The target is a RimJ/RimL-family protein N-acetyltransferase from Microbacteriaceae: MIPATLTTARLRLDAISSADNDAVFEYCNDTDLQGYVPVPVPYTHQAAASYTEGYAPKAPWLWAIRLLEEQRLLGVIELKPHELRSAELGYWLGDPHRGQGIMTEAAMAVIDFGFSADGAALAHIDWCAVVGNIGSATVAQKIGMRYEGLRRQSLPHRDRRLDAWFASILSTDDREPQTGWPL

The starting design is a 72-residue minibinder: SSFMEKGSDEDFEYFLNFLYTDSGVSFEGLSREEYLEKYKNASEEEKKKMKEKLEKALDKAFSSMSAAGLDD

The predicted pose of the binder on its target:
């Protein structure tokens, strides 16, 4: 499947392809990312190819994040469908590109598409992340997600289960940064 | 896909380890070691079917990747 191209002030969100394999390989070998996201370790070129060539074509709403005029993948953002007009928002950003508001900007465009009648026409978008993943939680907070709690040992990660934060946003909610987060 | 067309026995083991460790997946009620041994002894036709099953489990595991946007 090929997602609709989205644009922001400085970003282009479009389809992932095998041209992105080297960037995926580089960024998924980051130990901070690996601590919060269950990717194979060590991350290999075959893992990157399986992701970009195997998984991505089957995902309805999966975007590479790029600067407007550039081809290099900076990160990934996805809406993973649930039944009855819902999806889970997921994302990761390459280490050199963090701390610049890039993911918040991308995530706002994605939830606008998610809720739009001309887009995915969703009513509900949820999110979860391993407790301590402050960067991910900050993005979710800034786009207007409402924090819903900590669920003990709710996410498998390597050979154990980790605590996770959960949040959601409804199509009728404002998208202002929210209070009530354990940040 | 690249895994279906080019995946070696070593690639199969690599992804099998990941699935059993990180995703809590098991195949046919077998341990990781038992399933890997079954794969190594399988005909080429059966190996293809086992790769297809593994790829479907990988797709599910990849769809579980969420929330690594460190910093703003």
């Amino acid at each position: 499947m090929i997602p609709a191209t989205l644009t922001t002030a400085r970003l282009r969100l479009d389809a992932i392809s095998s041209a992105d394999n080297d960037a995926v390989f580089e960024y998924c070998n980051d130990t901070d990312l690996q601590g919060y996201v269950p990717v194979p370790v060590p991350y290999t070129h075959q893992a990157a190819a399986s992701y970009t060539e195997g998984y991505a074509p089957k995902a309805p709403w999966l975007w590479a994040i790029r600067l407007l005029e550039e081809q290099r993948l900076l990160g990934v953002i996805e809406l993973k469908p649930h039944e009855l007009r819902s999806a889970e928002l997921g994302y990761w950003l390459g280490d050199p590109h963090r701390g610049q508001g890039i993911m918040t900007e991308a995530a706002m465009a994605v939830i606008d598409f998610g809720f739009s009648a001309d887009g995915a026409a969703l009513a509900h978008i949820d999110w979860c992340a391993v407790v301590g993943n402050i960067g991910s939680a900050t993005v979710a907070q800034k786009i207007g997600m409402r924090y819903e709690g900590l669920r003990r040992q709710s996410l498998p990660h390597r050979d154990r289960r980790l605590d996770a934060w959960f949040a959601s946003i409804l199509s009728t909610d404002d998208r202002e940064p929210q209070t009530g987060w354990p940040l | 896909s690249s895994f279906m067309e080019k995946g070696s026995d070593e690639d199969f083991e690599y992804f099998l380890n990941f699935l059993y460790t990180d995703s809590g997946v098991s195949f046919e009620g077998l341990s990781r070691e038992e399933y890997l041994e079954k794969y190594k002894n399988a005909s080429e036709e059966e190996k293809k079917k086992m790769k297809e099953k593994l790829e479907k489990a990988l797709d599910k595991a990849f769809s579980s990747m969420s929330a690594a946007g460190l910093d703003d």

The site has a largely nonpolar stretch, Val37 to Pro40, beside a helical face bearing Gln46, Ala47, Ser50, Tyr51, Tyr55 and Lys58. The binder covers these with its second and fourth helices, while its C-terminal tail runs along the target strand containing Tyr91 and Trp92. Every structure and outcome here comes from prediction, and none from measurement.

The first step puts leucine in place of Ala68 and valine in place of Leu70. Carrying both, the binder is predicted to bind about as well as the starting design, which remains the current lead. Leu68 gives up a backbone hydrogen bond to target Tyr91 and packing on Trp92, but reaches Tyr36 and Arg98. Val70 shifts toward Leu93 and Met103. The tail seems to trade one set of contacts for another.

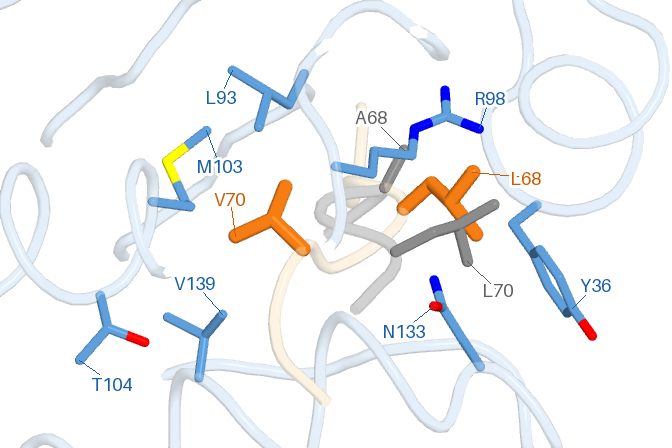
Leu68 and Val70 near target Tyr36, Leu93, Arg98 and Met103, with old side chains gray, new ones orange and target residues blue. Dashes in these pictures mark polar contacts in a single prediction; the description keeps to bonds found in a majority of the models.

With serine in place of Asp59, in the fourth helix, predicted binding is reduced. The aspartate packs against target Tyr55 and forms a salt bridge with Lys58, whereas the short, neutral serine hardly reaches either. Losing that charge pair is the likely cost.

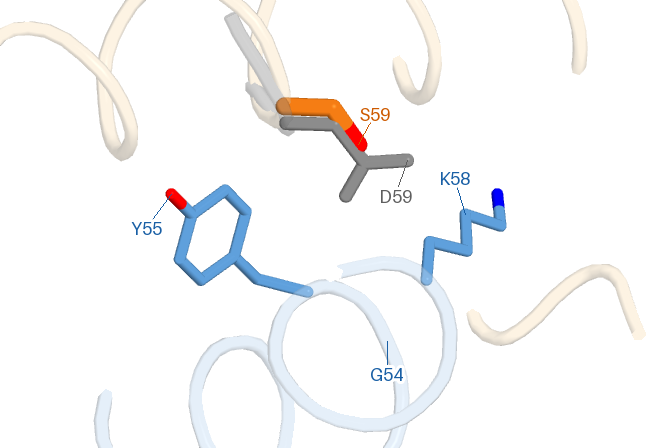
Serine in place of Asp59, near target Tyr55 and Lys58.

In the variant with leucine in place of Phe62 and aspartate in place of Ser66, the modelled hold is about the same, so the lead stays. Leu62 keeps target Tyr51 and Tyr55 but loses Ser50. Asp66 replaces a hydrogen bond to Glu88 with a like-charge approach. Both look unfavorable, and new packing of binder Met65 on Trp92 may compensate.

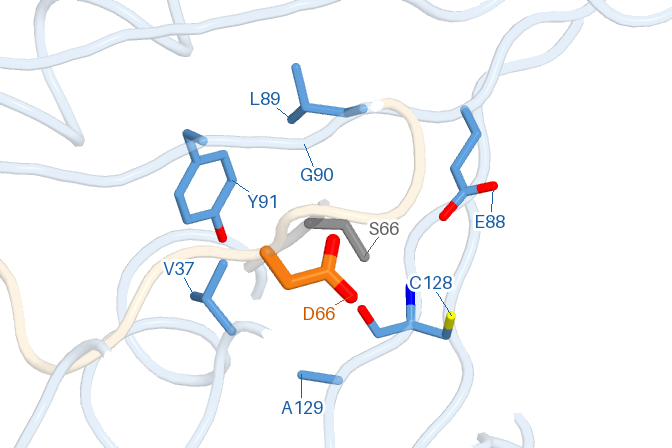
Aspartate in place of Ser66, near target Glu88, Tyr91 and Cys128.

Modelling isoleucine in place of Phe18 with proline in place of Ala68 suggests far poorer binding. No reliable pose emerges, so we can only ask what was removed. Phe18 covers target Pro38, Val39 and Pro40, and Ala68 pairs with the Tyr91 backbone. Isoleucine offers less surface and proline has no amide hydrogen to donate, so either could be responsible.

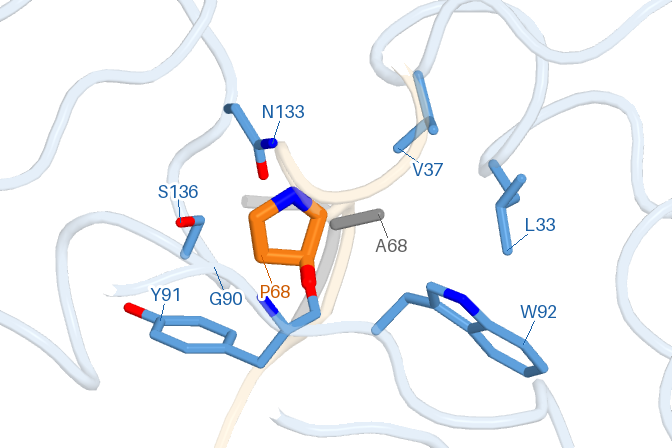
Proline in place of Ala68, near target Tyr91 and Trp92.

If the binder takes arginine in place of Phe18, valine in place of Leu70, glycine in place of Asp71 and glutamate in place of Asp72, binding is expected to weaken greatly. Again the complex cannot be placed with confidence. A charge on the nonpolar patch around target Val39 is a plausible culprit, though the tail mutations cannot be excluded.

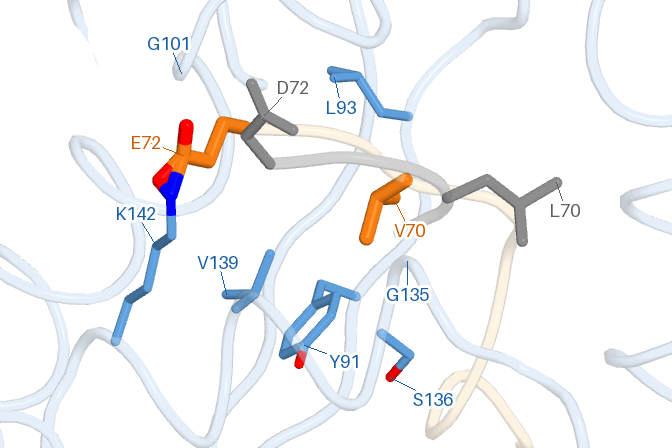
Val70 and Glu72 near target Leu93, Val139 and Lys142.

The next variant has leucine in place of Tyr14, tryptophan in place of both Phe18 and Phe62, and lysine in place of Asp72. Set against the current lead, it is a weaker binder by prediction. Trp18 hydrogen-bonds to the backbone of target Pro38, Trp62 to Ser50, and the Lys72 backbone to Gly99. Leu14, however, loses the tyrosine's packing on Ala47 and its hydrogen bonds to the Pro42 and Thr44 backbones. That loss may outweigh the gains, but this step cannot separate them.

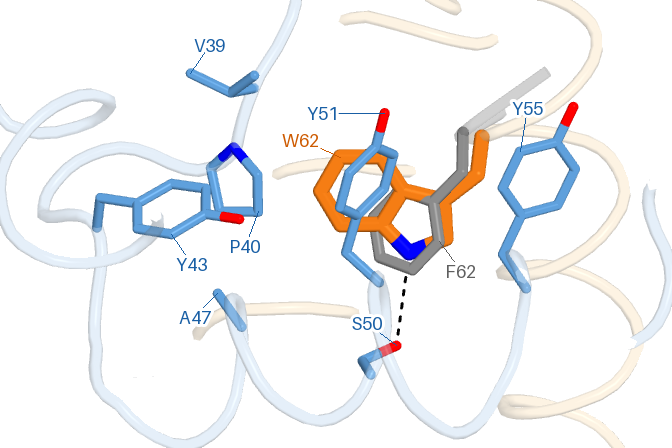
Tryptophan in place of Phe62, near target Pro40, Tyr43, Ser50, Tyr51 and Tyr55.

Carrying isoleucine in place of Phe15, the binder is greatly impaired in predicted binding. The phenylalanine, in the second helix, lies against target Gln46 and Ala47, while isoleucine only grazes Ser50. Since this mutation comes alone, the lesson is clearer: being hydrophobic is not enough, and the ring's reach and flat face probably matter.

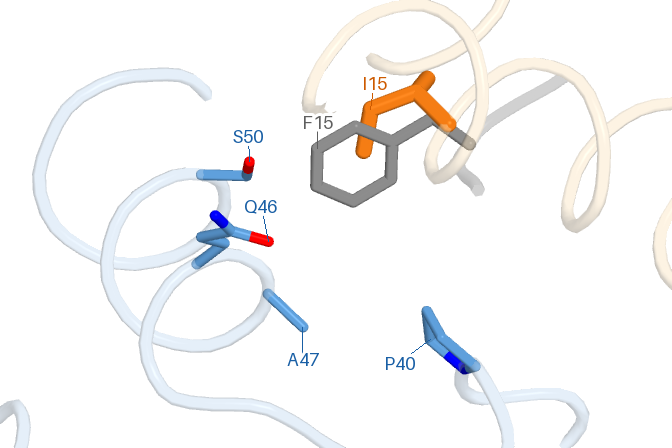
Isoleucine in place of Phe15, near target Gln46, Ala47 and Ser50.

With tryptophan in place of Phe18, alanine in place of both Lys56 and Gly69, and asparagine in place of Asp72, computed binding is enhanced, and this becomes the current lead. Trp18 packs on target Val39 and Pro40, and Asn72 gains a backbone hydrogen bond to Gly99. Position 56 has no lasting contact before or after, and Ala69, like the glycine, only brushes the target. No one mutation can take the credit. Binder Tyr14 loses its bond to the Thr44 backbone here, as in the first, second and seventh steps, so that bond does not track the outcome.

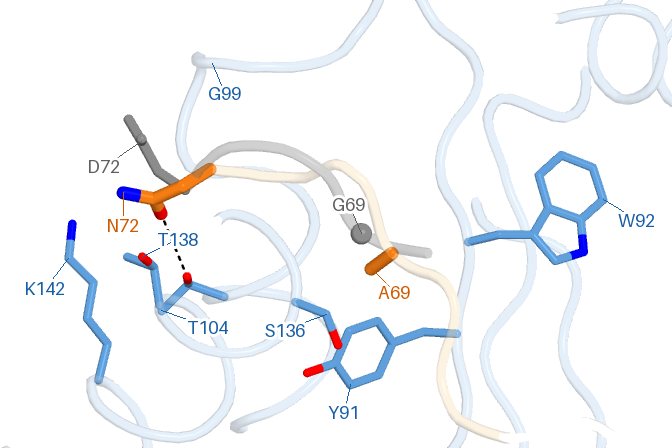
Ala69 and Asn72 near target Tyr91, Trp92, Gly99 and Thr138.

In the variant with glutamine in place of Phe15 and tyrosine in place of each of Phe62, Ser66 and Ala69, the predicted hold is much weaker, with no dependable pose. Removing the Phe15 ring from target Gln46, Ala47 and Ser50 is an obvious suspect, though large rings might also crowd the tail near Cys128 and Tyr91.

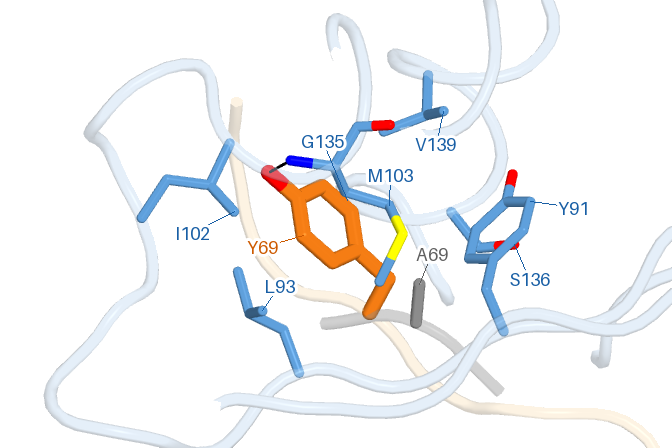
Tyrosine in place of Ala69, near target Tyr91, Leu93 and Ser136.

Modelling tyrosine in place of Phe62 by itself suggests better binding, and the mutation joins the current lead. The ring still packs on target Tyr51 and Tyr55, and the added hydroxyl offers a likely reason for the gain, a hydrogen bond to Ser50. Binder Asp22 also picks up a backbone bond with Arg158. The previous step contained this same tyrosine, which shows how companions can mask a useful mutation.

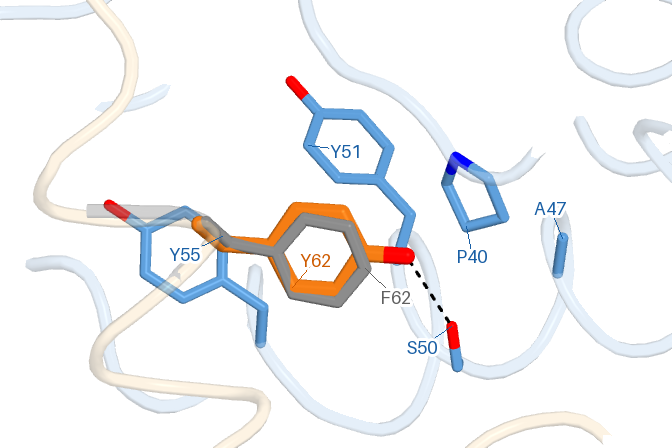
Tyrosine in place of Phe62, near target Ser50, Tyr51 and Tyr55.

If serine goes in place of Leu70, binding is expected to stay about the same, and the lead is kept. Packing on target Asp32, Tyr36 and Arg98 falls away, but binder Asp71 finds Gly101 and the Ile102 backbone. The tail apparently has other ways to settle.

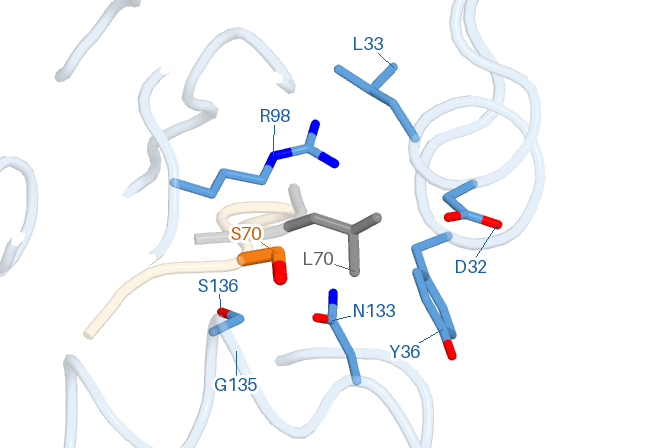
Serine in place of Leu70, near target Asp32, Tyr36 and Arg98.

The variant with phenylalanine in place of Asp71, set against the current lead, is predicted to be a roughly equivalent binder and is not adopted. The aspartate rests on target Met103 and Val139, and the ring moves to Arg98 with no clear net benefit.

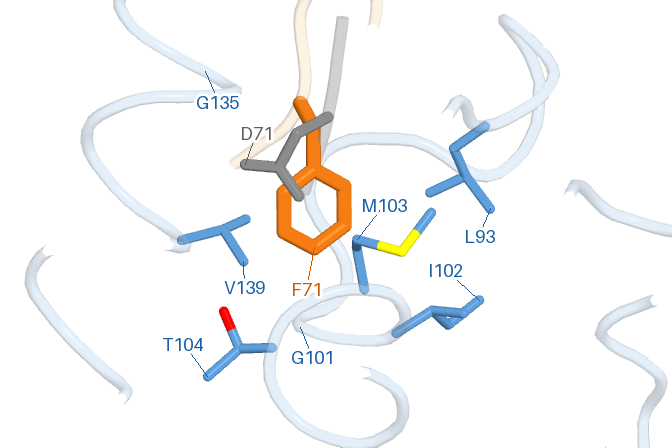
Phenylalanine in place of Asp71, near target Leu93, Met103 and Val139.

Carrying histidine in place of Asp71, the binder is essentially unchanged in computed binding, so the lead stands. Histidine leaves target Met103 and Val139 and only skims residues such as Tyr36 and Arg98. When acidic, aromatic and polar side chains fare alike, the position probably contributes little.

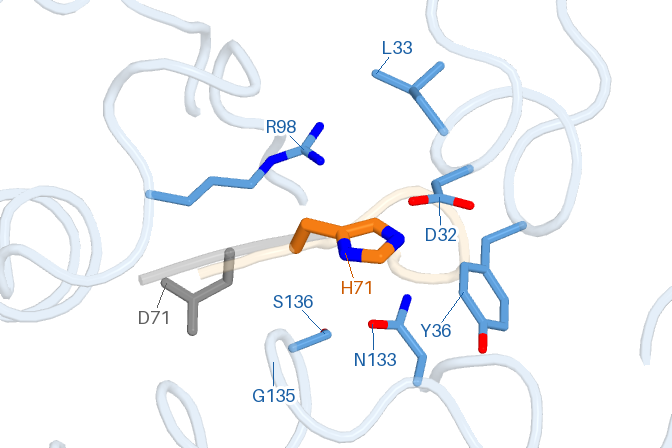
Histidine in place of Asp71, near target Asp32, Tyr36 and Arg98.

With methionine in place of Lys6, phenylalanine in place of Tyr62, asparagine in place of Ser63 and leucine in place of Ala69, predicted binding is sharply reduced and no pose is trustworthy. The hydroxyl that bonds to target Ser50 is gone, but earlier leads managed with Phe62. Lys6 scarcely meets Glu53, so suspicion falls more on enlarging Ser63, which lies against Tyr55, or Ala69, which in the lead pairs with the Tyr91 backbone and packs on Trp92.

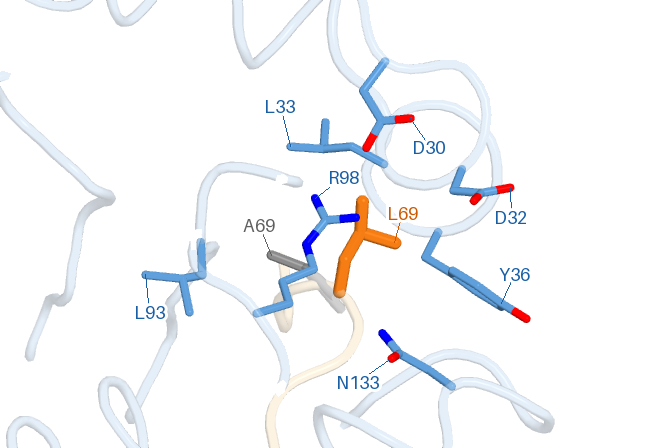
Leucine in place of Ala69, near target Leu33, Tyr36 and Leu93.

In the variant with threonine in place of Phe15 and tryptophan in place of Ala69, the modelled hold is far weaker. Trp69 keeps the backbone bond to target Tyr91 and packs on Leu33, Val37 and Trp92, so there is evidently room for it. Thr15 loses Ala47 and Ser50 and barely reaches Gln46. This echoes the isoleucine result and points toward position 15.

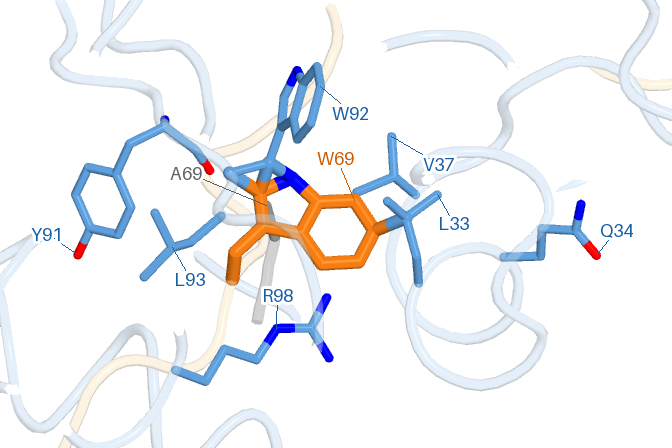
Tryptophan in place of Ala69, near target Leu33, Val37, Tyr91 and Trp92.

Modelling methionine in place of Ser23 with serine in place of Leu70 suggests better binding, and both enter the current lead. Ser23, in the loop after the second helix, makes no stable contact, whereas methionine reaches target Pro38. Ser70 leaves Asp32, Tyr36 and Arg98 for Met103, and binder Ala69 loses its bond to Tyr91. Ser70 alone made little difference on the same lead, so Met23 probably supplies the gain by covering more of the nonpolar stretch.

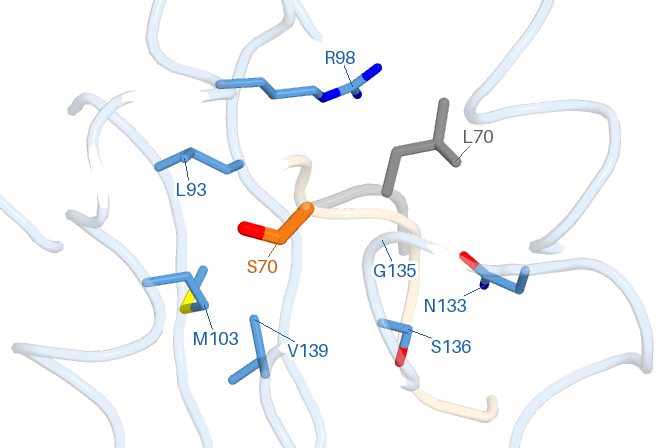
Serine in place of Leu70, near target Leu93, Arg98 and Met103.

If the binder takes leucine in place of Phe3, lysine in place of Asp11, arginine in place of Tyr62 and phenylalanine in place of Met65, binding is expected to weaken greatly. Leu3, in the first helix, loses the ring's packing on target Ala49, Ser50, Glu53 and Gly54, and Lys11 loses a hydrogen bond to Gln46. Arg62 keeps most of the tyrosine's contacts but not its bond to the Ala47 backbone, and it brings a positive charge near Lys58, on which binder Asp59 stops packing. Phe65 preserves the methionine's contacts. The damage may well be shared.

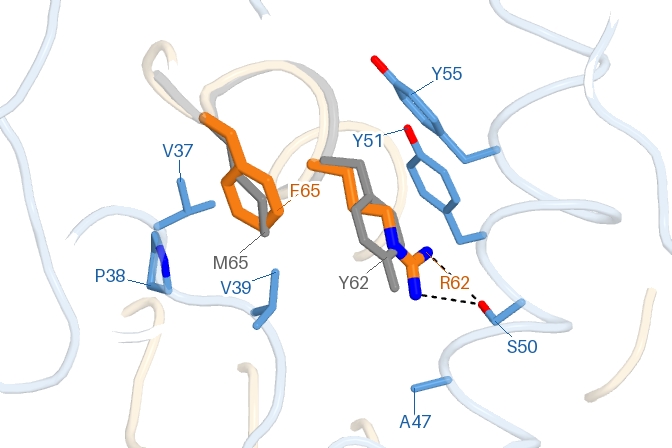
Arg62 and Phe65 near target Val37, Val39, Ser50, Tyr51 and Tyr55.

The best design overall carries Trp18, Met23, Ala56, Tyr62, Ala69, Ser70 and Asn72. Its interface is modelled with confidence, and it is predicted to bind far better than the start: SSFMEKGSDEDFEYFLNWLYTDMGVSFEGLSREEYLEKYKNASEEEKKKMKEKLEAALDKAYSSMSAAASDN

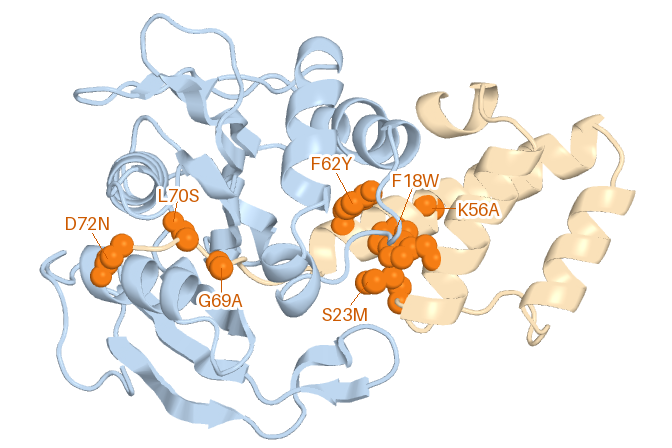
The final complex, with the target pale blue, the binder pale orange and side chains that differ from the start as orange spheres.

For this target, the predictions favor a core of aromatic side chains. Binder position 15 wants phenylalanine against target Gln46 and Ala47, and position 62 does best with tyrosine, which packs on Tyr51 and Tyr55 while hydrogen-bonding to Ser50. The stretch from Val37 to Pro40 suits broad nonpolar cover, supplied by Tyr14, Trp18, Met23 and Met65. Phe3 also looks worth keeping, though it was never changed alone. Around this core, position 59 wants an acid facing target Lys58, and the best design also pairs Glu55 with Lys58, Asp22 with Arg158 and Asp11 with Gln46.

The tail attaches largely through its backbone, with binder Ala67 bonding to target Cys128 and Ala68 to Tyr91, while positions 70 and 71 tolerate varied side chains. The predictions argue most clearly against shrinking Phe15 or swapping Asp59 for a small neutral residue. On the weaker evidence of combined mutations, they also discourage losing the ring at 14 or 18, proline at 68, bulk at 69 and arginine at 62.